The starting design is a nanobody (VHH) that sits against strands and loops of a bacterial PemK/MazF family toxin from a type II toxin-antitoxin system, using CDR2, CDR3 and part of its framework.

Target sequence: MLYRRGDVVLALFPNADLRTAKRRPVLIVQADNLGTGLGQTITAMITSNLARAGHPSRVFVSLATPEGQQTRLLADSVIMTDNLVTLLEVEIDRKIGTWSNMARVDAAIKYTLAIPSTGRTAKYQKKF

Starting nanobody sequence: EVQLVESGGGLVQPGGSLTLSCAASGFTVSDRGHAWYRQAPGKKRELVAGINYDGRTSYMDSVKGRFTISRDNAKNSVYLQMNSLRAEDTAVYYCAASGADQGLYAEYWGQGTLVTVSS

In silico complex, binder last:
């Protein structure tokens, strides 16, 4: 695989007019070596719009932190696990950085997809 | 053609102030994201401050309250006001701009301007 889970990559996205496109950073969230034989990967969109940065489906990326600086993003940003997009690998230009705190992304994905957390379903969960 | 030219670096005493300028050509500064990076000897280049296309700013913790990133659309320039300078602020400072897209990734770089904070 050219890309690994946690890579921040620059990818091509069509505009609403379907005639033009923008190149945007996205986060690879698909498992490494998924093995489908398809030339595609699942990504989470990244935005500089901070309006919903605190929502459980979102992960705030702060430039004030080393992990935020590793992304090479130009501004405080939000990883949106409520905006997942499957991209063709040929639509990915290159890796530009890395997000190391994938545990926060995992928690957000589980929330977004209604997948129980081992520590968050305590009402019905056994002690271990 | 896109070009970024930094100026304003120099020698300054601790506690002093300095203003860095980044003159842009080939695009309008308000259409893109911009940032200042710095690289001290023997260290990795690090992002200091960013300003996105809609004017929102971000800062690394160690410079918050001391540094201010801004832009002047009439002069097509981006600035870094540095106050209360410390020895650890000594570095080559680079201006960066995004491509024509979302403004979240540094595509273009200037050549750098040296800031030395020393007694």
């Amino acid at each position: 695989m050219l890309y690994r889970r946690g890579d921040v990559v620059l990818a091509l996205f069509p505009n609403a007019d379907l005639r033009t496109a923008k190149r945007r950073p996205v986060l690879i969230v698909q498992a490494d070596n998924l093995g489908t034989g398809l030339g595609q990967t699942i990504t989470a969109m990244i935005t500089s719009n901070l309006a919903r940065a605190g929502h459980p489906s979102r992960v705030f990326v702060s430039l004030a932190t080393p992990e935020g600086q590793q992304t090479r993003l130009l501004a405080d940003s939000v990883i949106m696990t409520d905006n997942l997009v499957t991209l063709l690998e040929v639509e990915i230009d290159r890796k530009i950085g890395t997000w190391s705190n994938m545990a926060r992304v995992d928690a957000a994905i589980k929330y977004t997809l209604a997948i129980p957390s081992t520590g968050r379903t305590a009402k019905y969960q056994k002690k271990f | 053609e896109v070009q970024l030219v930094e100026s304003g670096g120099g020698l300054v005493q601790p506690g002093g102030s300095l203003t860095l300028s980044c003159a842009a050509s080939g695009f309008t500064v308000s259409d893109r994201g911009h940032a200042w990076y710095r690289q001290a000897p023997g260290k990795k280049r690090e992002l200091v401050a960013g300003i996105n296309y809609d004017g929102r700013t971000s800062y690394m913790d160690s410079v918050k309250g001391r540094f201010t990133i801004s832009r002047d659309n009439a002069k097509n320039s981006v600035y870094l006001q540095m106050n209360s300078l410390r020895a650890e602020d000594t570095a080559v400072y680079y201006c960066a701009a995004s491509g024509a897209d979302q403004g979240l990734y540094a595509e273009y770089w200037g050549q750098g301007t040296l800031v030395t904070v020393s007694s």

All structures and binding effects described here come from computation, not measurement. Residues are numbered sequentially along each chain, without an antibody numbering scheme.

In CDR3, Leu104 lies against target Pro25, Thr47, Ser48 and Leu73 and shares a backbone hydrogen bond with target Leu74, which binder Tyr37 and Ala106 also touch. Binder Tyr105 covers target Leu10, Arg94 and Ile96, hydrogen-bonding to the arginine, while Asp101 meets target Lys22 and Arg23. In CDR2, Arg56 hydrogen-bonds to the backbone of target Ser48, and Ser58 rests on target Asp76. Framework Leu47 contacts target Leu63 and Gln69, and Asp61 touches target Ala64. Each variant is built from and compared with the working design, the best so far. Replacements are always in the binder.

With glycine in place of Tyr105, the first variant ranks worse than the start. It yields no reliable pose, but glycine has no side chain to lay against target Leu10, Arg94 or Ile96, so lost packing or a looser loop may be responsible.

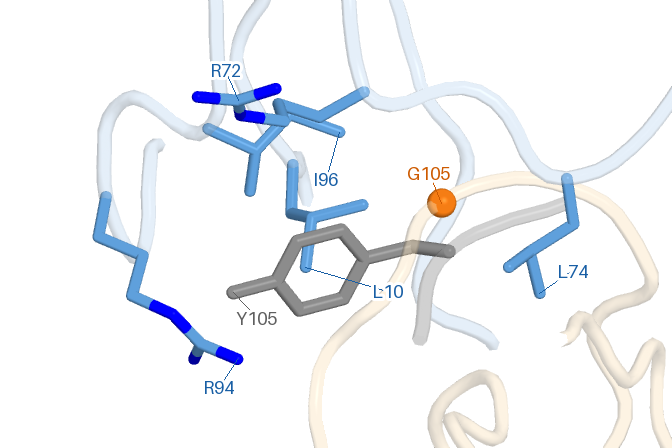
Glycine in place of Tyr105 near target Leu10, Arg94 and Ile96, with the old residue gray, the new one orange and target residues blue. Dashes in these pictures mark polar contacts in a single prediction; the description keeps to bonds found in a majority of the models.

Methionine in place of Asp101, together with tyrosine in place of Gly103, underperforms in silico. Asp101 had faced the basic target residues Lys22 and Arg23, while Gly103 only grazed target Leu74. The new residues cannot be placed with confidence, leaving lost charge and added bulk as possible causes.

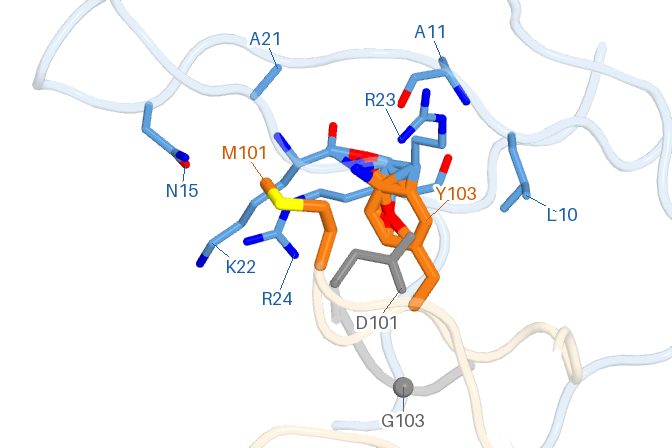
Methionine in place of Asp101 and tyrosine in place of Gly103, with target Leu10, Lys22, Arg23 and Arg24.

Predicted affinity decreases with tryptophan in place of Gln102. The glutamine had no persistent target contact, and the variant's pose is uncertain, so the contacts offer no explanation.

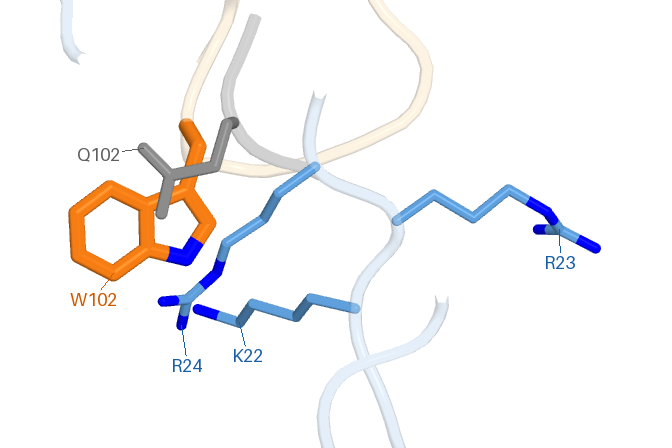
Tryptophan in place of Gln102, with target Lys22, Arg23 and Arg24.

Isoleucine in place of Asn52 ranks far better and enters the working design. Both side chains only brush target Ser48 and Ala75 from CDR2. Elsewhere, binder Leu47 and Ser58 gain packing against target Leu74 and Ala75, respectively, and Tyr105 gains a hydrogen bond to target Arg23, while CDR3 loses packing on target Thr47, Leu74 and Ile96. An aliphatic side chain may help the binder settle against the nonpolar part of this target loop.

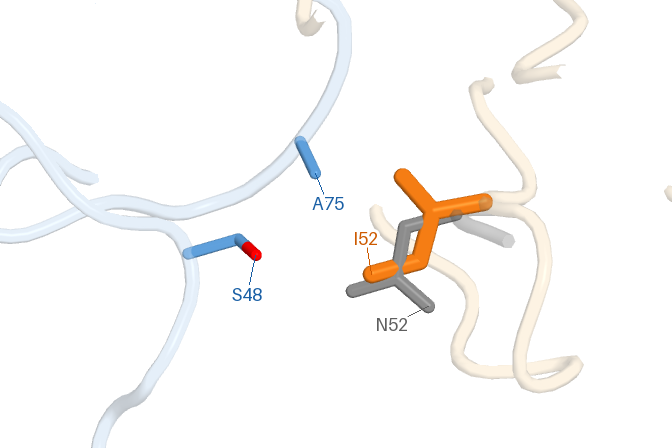
Isoleucine in place of Asn52, with target Ser48 and Ala75.

With asparagine in place of Gly103, predicted affinity increases greatly, and this replacement is also kept. Neither residue does more than skim target Leu74. However, neighboring Asp101 and Gln102 gain packing against target Arg23, while Tyr105 leaves that arginine and meets target Arg72. The benefit may be indirect, with a less flexible residue shaping CDR3.

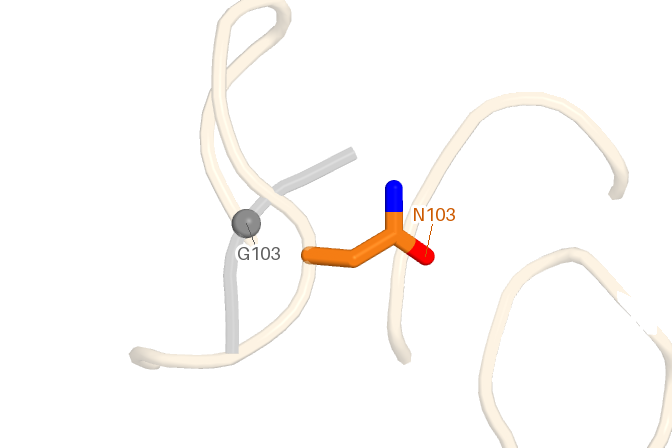
Asparagine in place of Gly103, with no target residue near enough to be drawn.

Glutamate in place of Gly99, combined with serine in place of Gln102, scores far below the working design. Position 99, previously without a lasting contact, forms a salt bridge with target Arg23. Yet the short serine hardly reaches that arginine, binder Asp101 loses its hydrogen bond to the arginine's backbone, and binder Glu107 loses its salt bridge to it. The new charge pair seems a poor trade for the existing network.

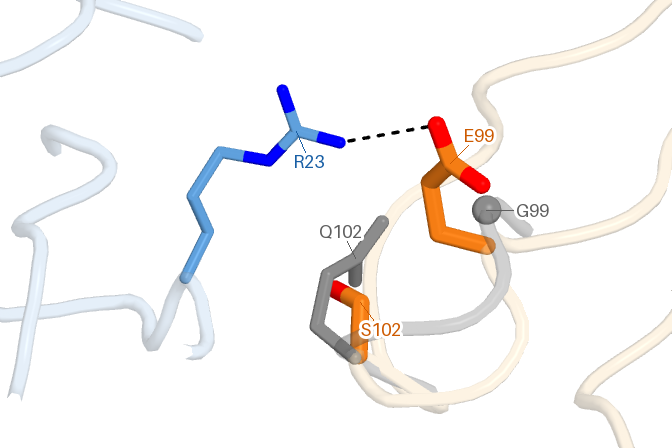
Glutamate in place of Gly99 and serine in place of Gln102, with target Arg23.

A variant with glutamine in place of Arg56 and proline in place of Tyr105 is predicted to bind much more weakly. Position 56 hydrogen-bonds to the target backbone at Asp76 instead of Ser48. Proline keeps contact with target Arg72 and Ile96 but loses Leu10, and binder Asp101 and Leu104 also lose packing. Its rigid ring may distort CDR3, although either replacement could be at fault.

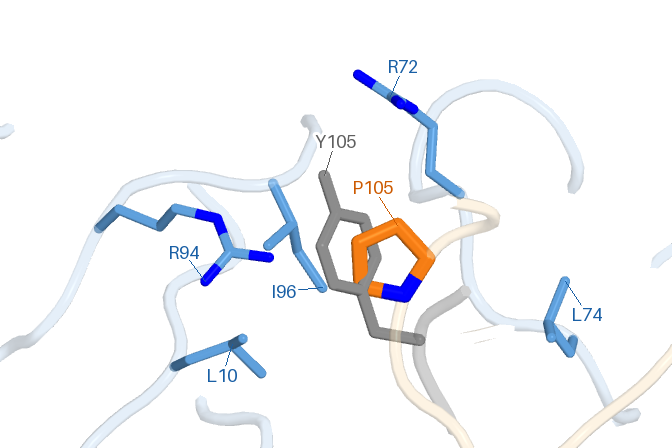
Proline in place of Tyr105, with target Leu10, Arg72 and Ile96.

Isoleucine in place of Leu104 ranks far worse. The backbone hydrogen bond with target Leu74 and the contact with target Pro25 survive, but packing shifts from target Ser48 to Leu73. Because these side chains are isomers, the result suggests that the site is sensitive to where the chain branches.

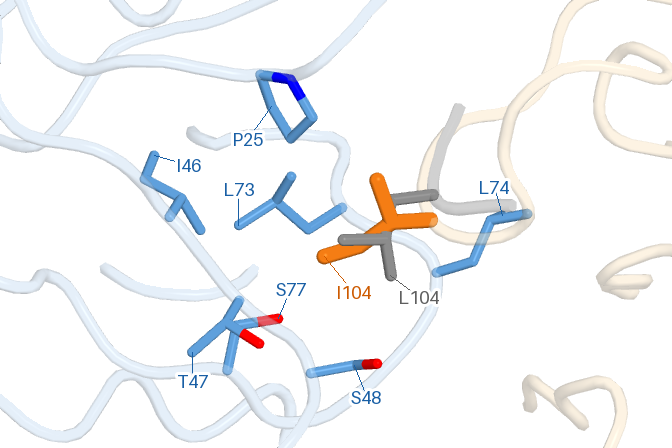
Isoleucine in place of Leu104, with target Pro25, Ser48, Leu73 and Leu74.

Predicted affinity decreases with aspartate in place of Ile52 and tryptophan in place of Leu104. In the working design, Ile52 now rests on target Ala75, a contact the aspartate gives up. Tryptophan keeps leucine's contacts and adds target Thr47 and Leu73, but binder Asp101 loses its hydrogen bond to the backbone of target Arg23. Broader packing apparently fails to offset these losses, and the two replacements cannot be judged separately.

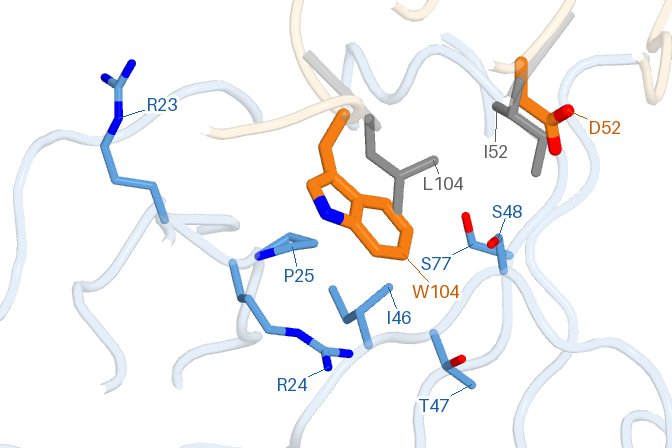
Aspartate in place of Ile52 and tryptophan in place of Leu104, with target Arg23, Pro25, Thr47 and Ser48.

Tyrosine in place of Ile52 underperforms in silico. It retains contact with target Ala75 and adds packing and a hydrogen bond at target Ser48. Meanwhile, binder Ser58 leaves Ala75, and Asp101 again loses its bond to the target Arg23 backbone. Accommodating the ring may cost more elsewhere than it gains locally.

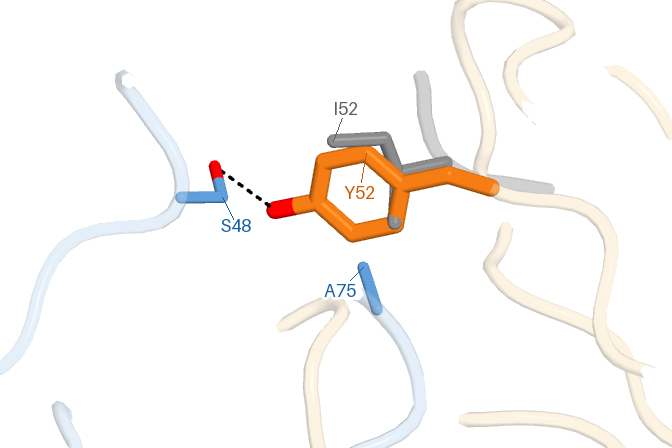
Tyrosine in place of Ile52, with target Ser48 and Ala75.

Valine in place of Leu104 scores below the working design. Like isoleucine, it holds target Pro25 and Leu74 but exchanges Ser48 for Leu73. The hydrogen bond from binder Asp101 to the target Arg23 backbone also disappears. Branching next to the backbone again appears to fit less well than leucine's shape.

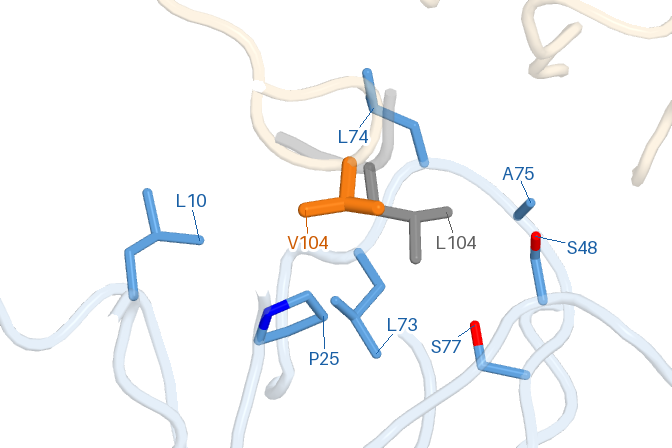
Valine in place of Leu104, with target Pro25, Ser48, Leu73 and Leu74.

With glutamine in place of Asp101 and tryptophan in place of Tyr105, predicted affinity decreases sharply. Aspartate had held target Arg23 through packing, a salt bridge and a hydrogen bond to its backbone, whereas neutral glutamine makes no stable contact. Tryptophan keeps target Leu10 but trades Arg72 and Ile96 for Arg23. Losing the charge pair is a plausible cause, though the larger ring may contribute.

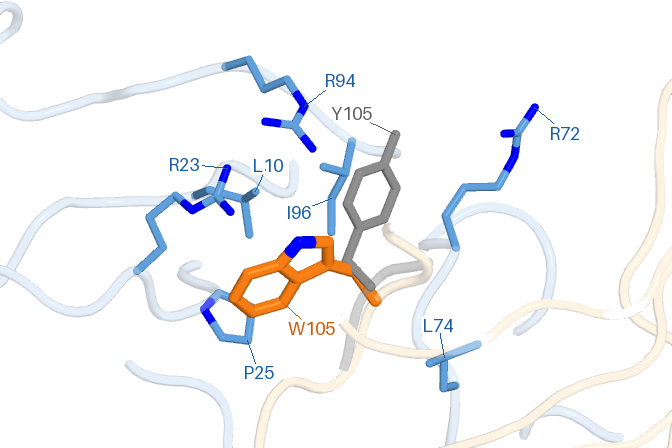
Tryptophan in place of Tyr105, with target Leu10, Arg23, Arg72 and Ile96.

Methionine in place of His34, paired with valine in place of Tyr105, outperforms the working design in silico, and both are carried forward. In CDR1, position 34 only grazes target Leu74 before and after. Valine keeps nonpolar contact with target Ile96 while giving up Leu10 and Arg72. Binder Leu104 gains target Ala75, and binder Tyr37 leaves target Leu74. A compact neighbor may let Leu104 seat better, but neither replacement can be credited alone.

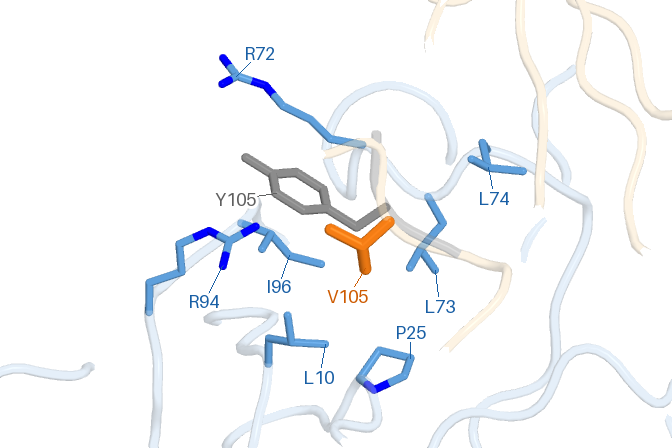
Valine in place of Tyr105, with target Leu10, Arg72 and Ile96.

The variant with histidine in place of Leu104 is predicted to bind more weakly. Histidine preserves the backbone bond to target Leu74 and packing on Pro25, but loses target Ser48 and Ala75. A flat, polar ring probably fills this site less well than leucine.

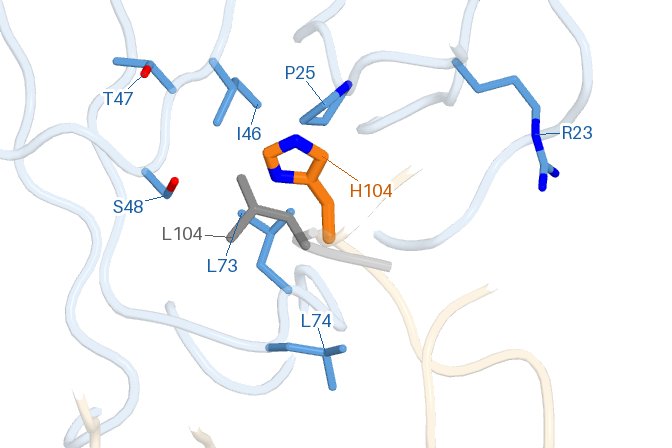
Histidine in place of Leu104, with target Pro25, Ser48 and Leu74.

Arginine in place of Gly50 ranks far worse. Where glycine scarcely reached target Leu74, arginine lies against both Leu63 and Leu74. Binder Leu47 loses its Leu74 contact, and binder Arg56 loses target Leu50 and its bond to the Ser48 backbone. A long, charged side chain on this nonpolar patch probably displaces its neighbors.

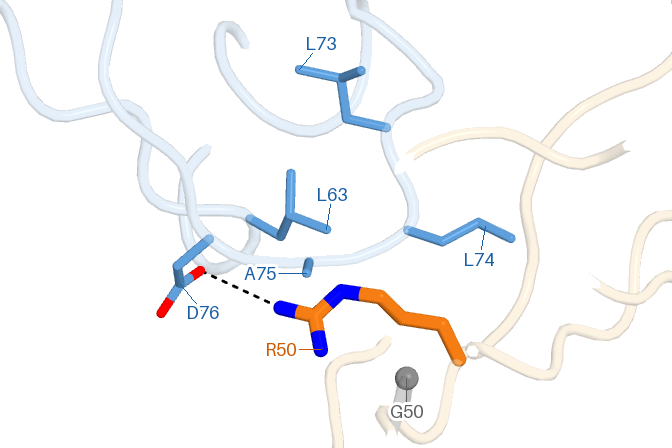
Arginine in place of Gly50, with target Leu63, Leu74 and Asp76.

The best design overall carries Met34, Ile52, Asn103 and Val105. It ranks far better than the start, and its interface is predicted with confidence.

Final nanobody sequence: EVQLVESGGGLVQPGGSLTLSCAASGFTVSDRGMAWYRQAPGKKRELVAGIIYDGRTSYMDSVKGRFTISRDNAKNSVYLQMNSLRAEDTAVYYCAASGADQNLVAEYWGQGTLVTVSS

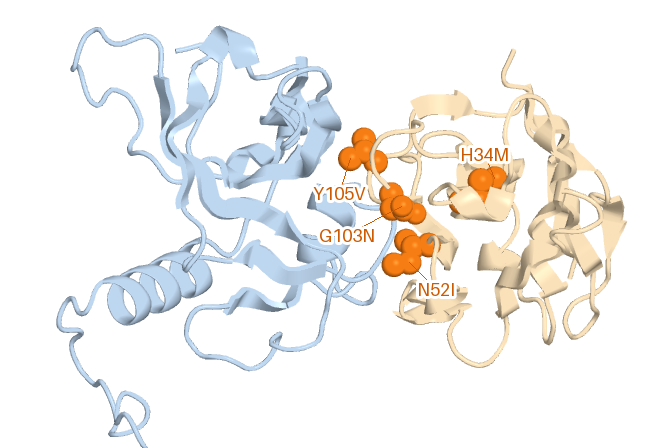
The final complex, with the target pale blue, the binder pale orange and side chains that differ from the start as orange spheres.

Against this target, the predictions favor nonpolar packing around the Leu74 loop together with acidic partners for Arg23. Binder position 104 favors leucine, which fits against target Pro25, Ser48 and Ala75 while its backbone bonds to Leu74. Binder Asp101 and Glu107 pair with target Arg23, and Glu107 also reaches Arg94, although it lies near the like-charged target Asp93. Binder Leu47 covers target Leu63 and Leu74, while Arg56 and Ser58 supply hydrogen bonds to the target backbone.

Around these contacts, the predictions favor a binder with isoleucine at 52, asparagine at 103, and methionine at 34 together with valine at 105, even though these residues touch the target only modestly. They disfavor isoleucine, valine or histidine at 104, arginine at 50, tyrosine at 52, tryptophan at 102 and glycine at 105, as well as the tested combinations that remove Asp101. They also count against new contacts that come at the expense of the network around target Arg23.